# Shaping a nanobody against VapC

A tryptophan stands out in one helix of the bacterial ribonuclease VapC, with acidic residues beside it in the sequence and a short loop just beyond. This patch and its neighbouring helices form the site for our binder, a nanobody. Every structure and outcome here is a computed prediction, and none has been tested in the laboratory.

Target sequence: MRAVLDTNVIISRYLTPHGRVARIVDLWEADAFELIVSEVILSEYGRVLRYPRHRRVHRLTDTQLAELDDAFREFSELITPDETPAVIEDERDDDHFLAAAAAGRVDGLVTGDPHLLKLGIYRGIPILRPADFLARYFHE

Starting nanobody: QVQLVESGGGLVQPGGRLRLSCAASGFTFRPYLMQWYRQSPGTERELVAAIRLFYGATDYGDSVKGRFTISRDNAKTTVYLEMNSLKPEDTATYYCSASGADRQYWGRGTQVTVSS

This is the structural model for those sequences.
């Protein structure tokens, strides 16, 4: 089972470690599904984890953040989307998640972003809240 | 089948040191969290230490913070508990636990006795 996780789903694990969102990342760390990433997504994960407001909450050291960067790259399937320009124009701020989901032929894109969620389905790919992803693929 | 094998327990003097090991094998999904718990007769199990195998973040029970250190072997699903400045109240059966995608698994335990 293959999924793209938006940045807020990923970072929420490290901000609130005991909720449904944390469960999804724990399942990925346990190799229960394949996380699909692109270079842009990896860069965004690393950058957003390093925002001062997030550092104050997760309290991860620079060494631990570097280990996370390495782990995201090593334990995810890295894909390079085709240049997917104007086709995704109406959701430009989130274009890279949709591009990765299509190029990666994923079974779900997991997000809390209303702009993505209102699409419902993108090129046959369901766009799911964390709770709906767990219910659909892990019966949770 | 999933196996957790603890070792390194024994009898030690107050102020002494011990190193526990726990080797995990047989997982369908690799564990993401490994923990040490302890239990004395007539008490409930209490968390001693935890480590996230993926990026090494640790957590400790209040009574052992600063005296015990949990660590992992990156190449293996093995965790260690370095116990320093041991006290008689640390006497307990120490259990290794591992959380997989499906459930939490437990070892058989190893006895630590701190006595003069």
């Amino acid at each position: 089972m293959r999924a793209v996780l938006d940045t807020n789903v990923i970072i929420s694990r490290y901000l609130t470690p005991h909720g449904r969102v944390a469960r999804i990342v724990d399942l990925w760390e346990a190799d229960a599904f394949e996380l699909i990433v692109s270079e842009v997504i990896l860069s965004e994960y690393g950058r957003v984890l390093r925002y001062p407001r997030h550092r104050r909450v997760h309290r991860l050291t620079d060494t631990q953040l570097a280990e996370l960067d390495d782990a995201f790259r090593e334990f995810s399937e890295l894909i390079t989307p085709d240049e997917t320009p104007a086709v995704i124009e109406d959701e430009r701020d989130d274009d890279h998640f949709l591009a990765a989901a299509a190029a990666g032929r994923v079974d779900g894109l997991v997000t809390g972003d209303p702009h993505l969620l209102k699409l419902g389905i993108y090129r046959g790919i369901p766009i799911l809240r964390p709770a709906d992803f767990l219910a659909r693929y892990f019966h949770e | 089948q999933v196996q957790l094998v603890e070792s390194g327990g024994g009898l030690v003097q107050p102020g002494g040191r011990l190193r526990l090991s726990c080797a995990a094998s047989g997982f369908t999904f690799r564990p993401y969290l490994m923990q040490w718990y302890r239990q004395s007769p007539g008490t409930e199990r209490e968390l001693v230490a935890a480590i996230r195998l993926f990026y090494g973040a640790t957590d400790y029970g209040d009574s052992v913070k600063g005296r015990f250190t949990i660590s992992r072997d990156n190449a293996k699903t093995t965790v260690y508990l370095e116990m320093n400045s041991l006290k008689p109240e640390d006497t307990a059966t120490y259990y290794c636990s591992a959380s997989g995608a499906d459930r939490q698994y437990w070892g058989r335990g190893t006895q630590v006795t701190v006595s003069s």

Residues are numbered sequentially along each chain, not by an antibody scheme. Each round makes one or more swaps in the reference, meaning the best design so far, which at first is the starting nanobody.

## Round 1: Y32->P

Q: Is the Y32->P variant predicted to bind more tightly or more loosely than the reference?

A: Neither; it should bind about as well, so the reference stays. In CDR1, the binder's Y32 lies against target D26, E29 and A30, and proline keeps the contacts with E29 and A30. Elsewhere, binder R30 gains target F75 while binder F29 loses target D31. The aromatic ring appears dispensable.

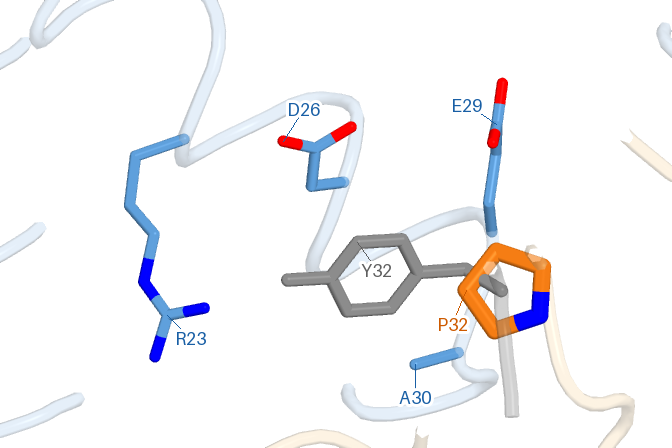
Y32->P near target D26, E29 and A30, with the old side chain in gray, the new one in orange and target residues in blue. Throughout, dashed lines are the polar contacts of just the one model drawn; the description keeps to bonds found in a majority of the models.

## Round 2: F29->S

Q: What is the predicted consequence of F29->S for binding?

A: Enhanced binding, and the swap is carried forward. Binder F29, in CDR1, rests on the target's loop residues D31 and A32. Serine instead hydrogen bonds to the backbone of target A30, and binder R30 settles against target F75. A small side chain probably suits this polar loop better than a bulky ring.

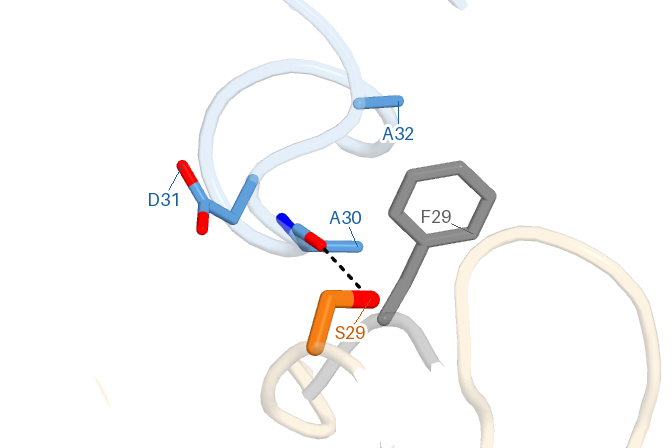
F29->S beside target A30, D31 and A32.

## Round 3: A101->Q

Q: Would A101->Q make a stronger or a weaker candidate?

A: Weaker, the prediction says, so alanine stays. This CDR3 position hydrogen bonds through its backbone to target R23. Glutamine preserves that bond and adds packing against target L27 and A32. The contacts do not explain the decline, a reminder that touching more of the target need not help.

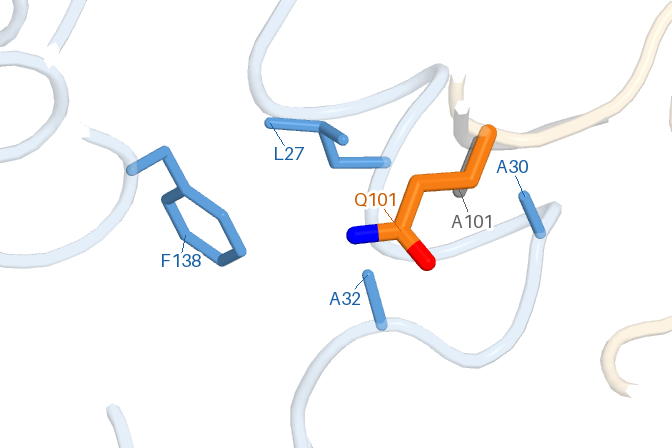
A101->Q with target L27, A30, A32 and F138.

## Round 4: S29->F + P31->V + D102->G

Q: True or false: S29->F + P31->V + D102->G is expected to outperform the reference.

A: False, it is expected to underperform and is set aside. Phenylalanine in CDR1 gives up the serine's bond to target A30 and finds no lasting partner. Binder positions 31 (CDR1) and 102 (CDR3) make no stable contact before or after.

Binder R30 gains a hydrogen bond to the backbone of target W28, and binder R52 a salt bridge to target E29, but binder Y32 leaves target D26 and binder A101 loses target R23. Undoing round 2 may contribute, though no single swap can be blamed.

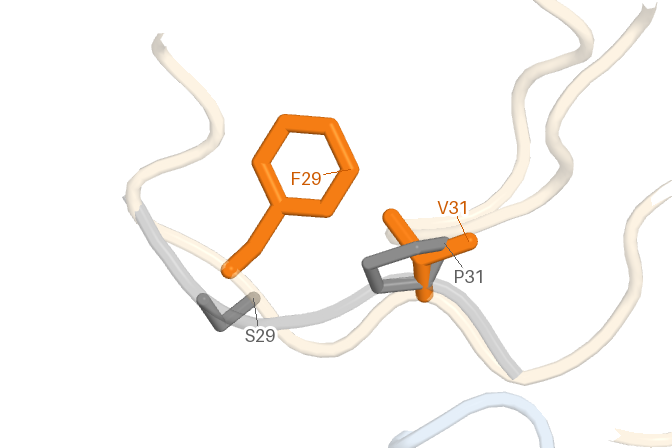
S29->F and P31->V, with the old binder laid onto the new pose and no target residue near enough to draw.

## Round 5: R30->L

Q: Does predicted binding survive R30->L intact?

A: No, it weakens greatly, and arginine stays. The binder's R30, in CDR1, hydrogen bonds to the backbone of target E29, forms a salt bridge with D31 and lies along A30, D31 and F75. With leucine, the binder cannot be placed reliably. Leucine offers neither charge nor side-chain hydrogen bonds, which this acidic stretch likely calls for.

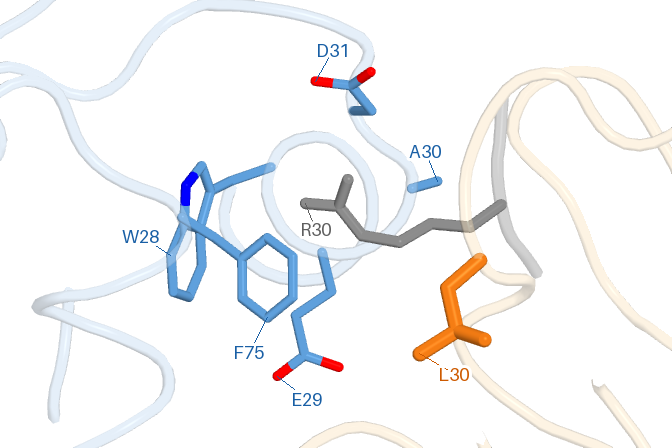
R30->L near target E29, A30, D31 and F75, with the variant laid onto the earlier design's pose.

## Round 6: F54->L

Q: Does F54->L bind more tightly or more loosely than the reference in the prediction?

A: Much more tightly, and it becomes the reference. At this CDR2 position, phenylalanine and leucine both nestle against target W28, E29, A71 and F75. The new contact is nearby, a salt bridge from binder R52 to target E29. Leucine may fit this largely hydrophobic pocket better than a rigid ring does, letting the loop settle.

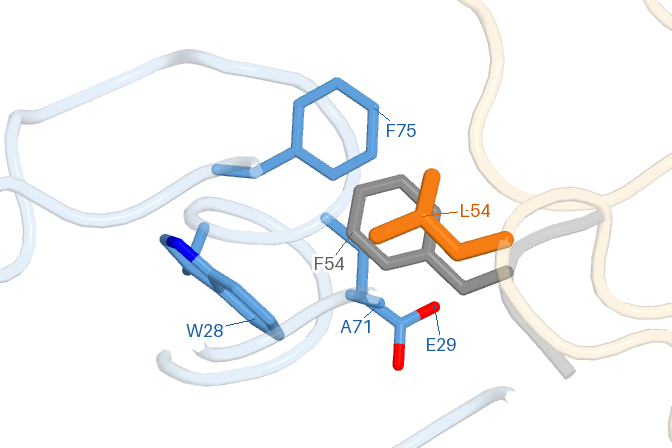
F54->L among target W28, E29, A71 and F75.

## Round 7: S29->G + A101->Q + D102->F

Q: In brief, what is S29->G + A101->Q + D102->F predicted to do to binding?

A: Enhance it, so all three swaps are carried forward. Glycine in CDR1 gives up the serine's hydrogen bond and only grazes target A30 and D31. In CDR3, Q101 keeps the backbone bond to target R23, hydrogen bonds to the backbone of target A30 and D31, and packs against A30 and A32. Position 102 still has no lasting contact, while binder R30 adds a backbone-to-backbone bond with target A30.

Glutamine was unhelpful in round 3, so context seems to matter. Perhaps removing the serine opens the target's loop to it, but this round cannot divide the credit.

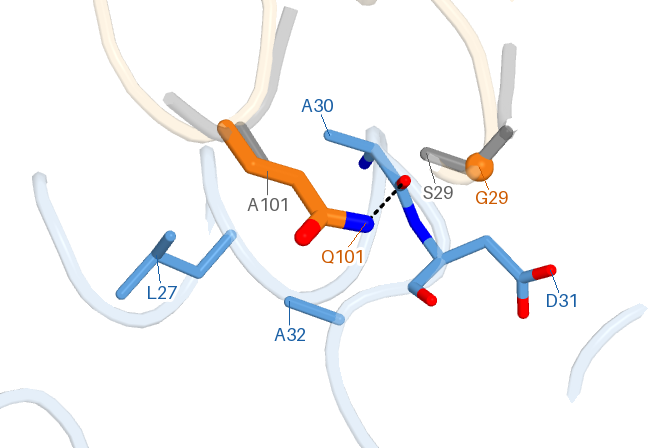
A101->Q and S29->G around target L27, A30, D31 and A32.

## Round 8: R52->W

Q: Is R52->W a stronger or a weaker candidate?

A: Far weaker, by prediction, and it is dropped. Binder R52, in CDR2, forms salt bridges with target D26 and E29, despite the like charge of target R13 nearby. The tryptophan variant yields no trustworthy pose. A bulky neutral ring cannot pair with those acids, and that pairing apparently outweighs any repulsion from R13.

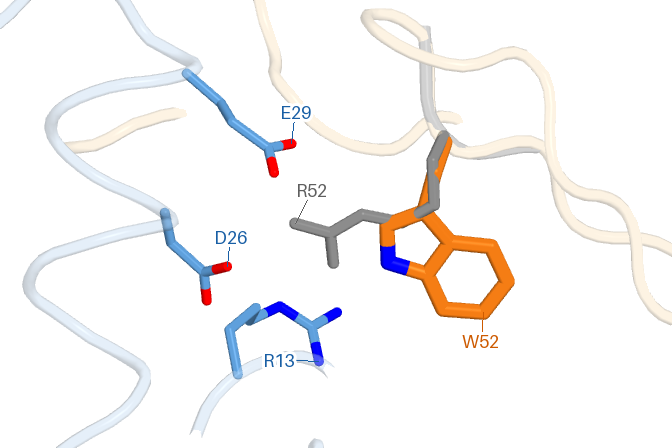
R52->W near target R13, D26 and E29, with the variant laid onto the earlier design's pose.

## Round 9: G29->S

Q: True or false: G29->S would beat the reference in predicted binding.

A: False, it would fall far short, so glycine stays. Where the CDR1 glycine only brushes the target, serine restores the bond to the backbone of target A30. However, binder Q101 loses its packing on A30 and its bond to the backbone of target D31. Serine and glutamine seem to compete for the same stretch, which would also account for round 3. Serine improves on phenylalanine earlier, but glycine is favored in this setting.

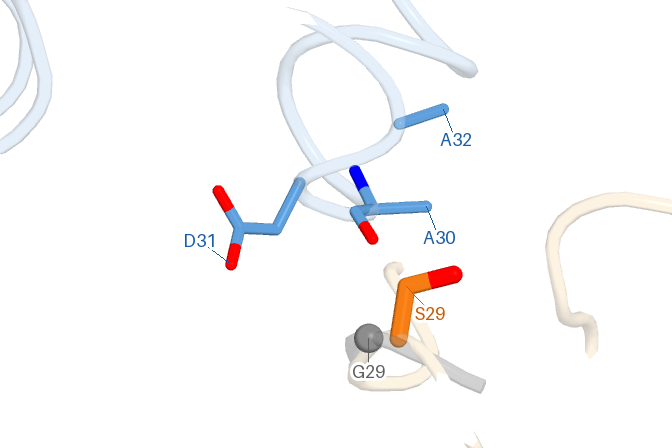
G29->S beside target A30, D31 and A32.

## Round 10: P31->V + L54->F + Q101->A

Q: Does modelled binding come through P31->V + L54->F + Q101->A intact?

A: No, it weakens sharply, and the reference stands. Position 31 in CDR1 remains without a steady partner, and F54 in CDR2 touches the same target residues as leucine. Alanine in CDR3 keeps the bond to target R23 but loses glutamine's hold on target A30, D31 and A32.

Binder R52 also loses its salt bridge to target E29, and binder Y55 its contact with target E67. Binder R30 gains a salt bridge to target D31, and binder F102 reaches target L27 and F138, evidently without making up the difference. The result agrees with round 6 but isolates no swap.

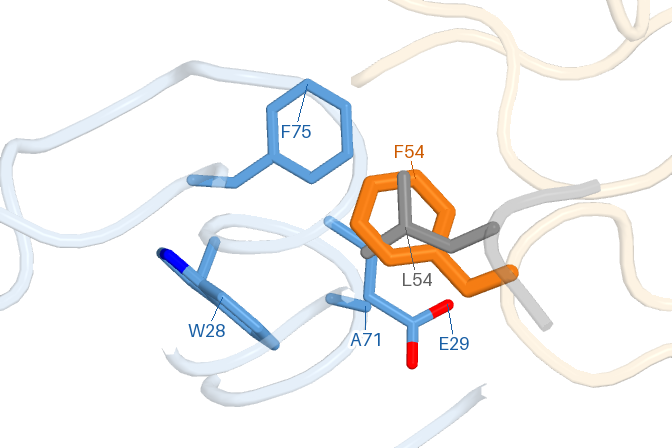
L54->F among target W28, E29, A71 and F75.

## Round 11: A57->L

Q: Should we expect tighter or looser binding from A57->L?

A: Neither; it is predicted to bind about as well, and alanine is retained. Binder A57, in CDR2, skims target L60 and Q64. Leucine packs against L60, while binder Y55 gains packing and a hydrogen bond with target E29. These additions bring no clear benefit, perhaps because position 57 lies at the rim of the interface.

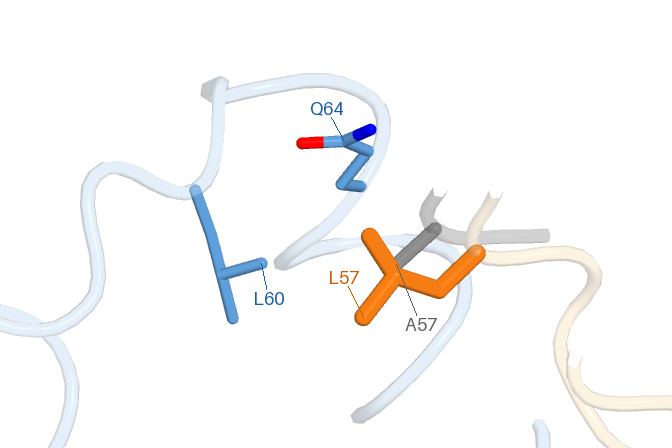
A57->L near target L60 and Q64.

## Round 12: G29->K

Q: How would you sum up the computed effect of G29->K?

A: Greatly reduced binding, so the reference is unchanged. The CDR1 glycine lies just at target A30 and D31, and with lysine no dependable pose emerges. Pairing a positive charge with D31 might look attractive, but a long side chain probably crowds the area that binder Q101 uses.

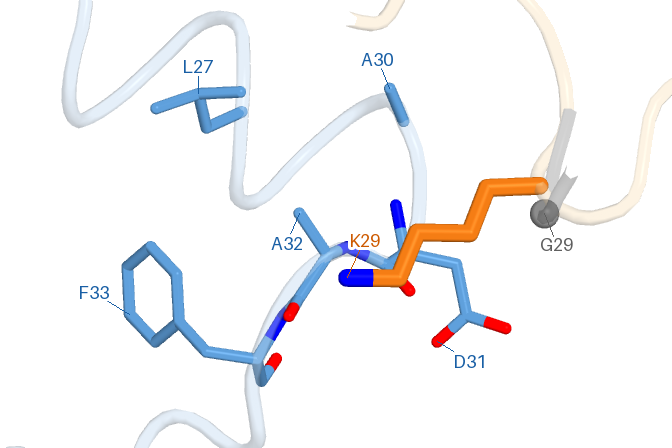
G29->K near target A30, D31 and A32, with the variant laid onto the earlier design's pose.

## Round 13: Y55->G

Q: Would Y55->G give a stronger or a weaker candidate?

A: Weaker, the model suggests, so tyrosine stays. Binder Y55, in CDR2, covers target Y14, L60, E67 and L68, whereas glycine makes only glancing contact with Q64, E67, L68 and A71. Binder L54 also loses target A71, and the binder's framework R72 loses its salt bridge to target E67. The ring likely both buries hydrophobic surface and steadies its neighbours.

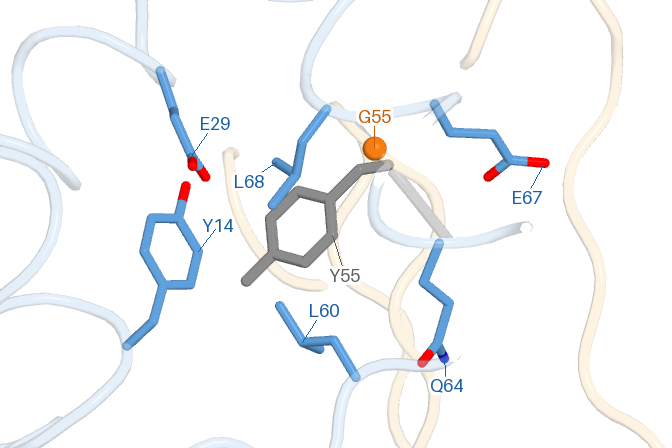
Y55->G with target Y14, L60, E67 and L68.

## Round 14: L54->Q

Q: True or false: L54->Q is predicted to outperform the reference.

A: False, it is predicted to do far worse and is not kept. Leucine in CDR2 sits against target W28, E29, A71 and F75, while the glutamine variant has no convincing placement. Glutamine is similar in size, but its amide is probably costly to bury here. With round 6, this suggests that both shape and hydrophobicity count.

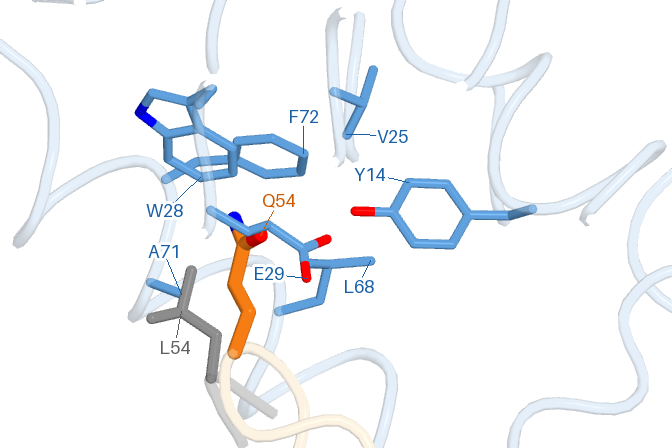
L54->Q near target W28, E29 and A71, with the variant laid onto the earlier design's pose.

## Round 15: R30->Y + R52->H + G100->E

Q: Is binding predicted to withstand R30->Y + R52->H + G100->E?

A: No, it weakens drastically, and the swaps are discarded. In the reference, binder R30 (CDR1) holds target E29, A30, D31 and F75, binder R52 (CDR2) pairs with target D26 and E29, and binder G100 (CDR3) grazes target R23 and A30. The variant has no reliable pose. Removing two arginines and adding an acid plausibly mismatches this acidic patch, though the individual effects cannot be separated.

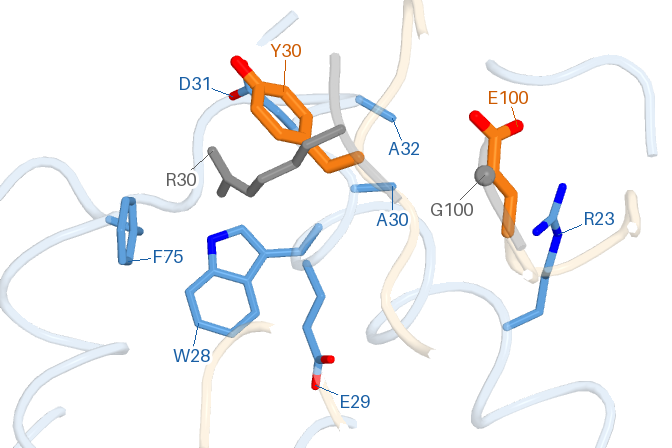
R30->Y and G100->E near target R23, E29, A30, D31 and F75, with the variant laid onto the earlier design's pose.

## Round 16: G100->S

Q: Is modelled binding tighter or looser with G100->S?

A: Looser, so glycine stays. Either residue at this CDR3 position makes only faint contact with target R23 and A30. Next door, however, binder Q101 loses its packing on A30 and its bonds to the backbone of target A30 and D31. Glycine may permit a loop shape that aims the glutamine at the target.

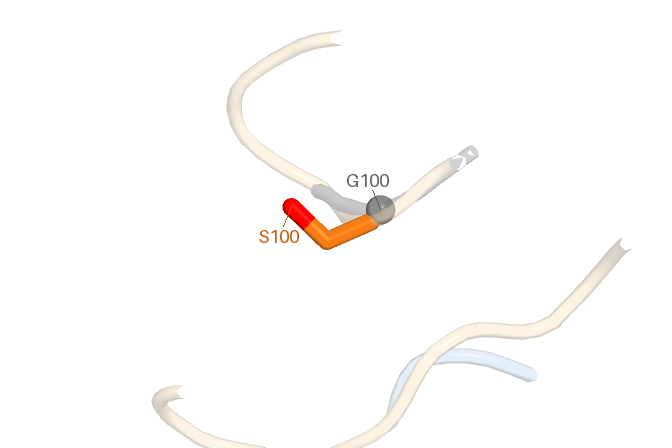
G100->S, with no target residue close enough to be drawn.

## The resulting design

The best design is the reference from round 7, which carries F29->G + F54->L + A101->Q + D102->F. It is predicted to bind far better than the starting nanobody, and its interface is modelled with confidence.

Final nanobody: QVQLVESGGGLVQPGGRLRLSCAASGFTGRPYLMQWYRQSPGTERELVAAIRLLYGATDYGDSVKGRFTISRDNAKTTVYLEMNSLKPEDTATYYCSASGQFRQYWGRGTQVTVSS

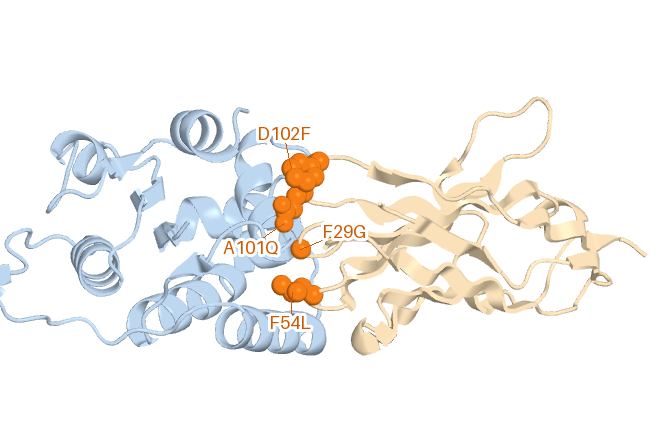
The whole final complex, with the target in pale blue, the binder in pale orange and the side chains that differ from the start as orange spheres.

## What this target wants from a binder

The predictions favor arginines facing the target's acidic stretch: binder R52 for D26 and E29, and binder R30 for the backbone of E29 and A30 and for packing on D31 and F75. They favor hydrophobic cover beside it, with leucine at binder position 54 against target W28, A71 and F75, and tyrosine at 55 over target Y14, L60 and L68. Framework R72 adds a salt bridge to target E67, though it is never varied.

At the target's loop, the favored arrangement is binder Q101 bonding to the backbone of A30 and D31, with glycines at binder positions 29 and 100 apparently giving it room. Binder positions 32 and 57 tolerate the swaps tried, and the contribution of F102 is unresolved.

The predictions argue against replacing binder R30 or R52 with neutral residues, putting phenylalanine or a polar amide at 54, stripping the ring from 55, or adding side chains at 29 or 100 while Q101 is present.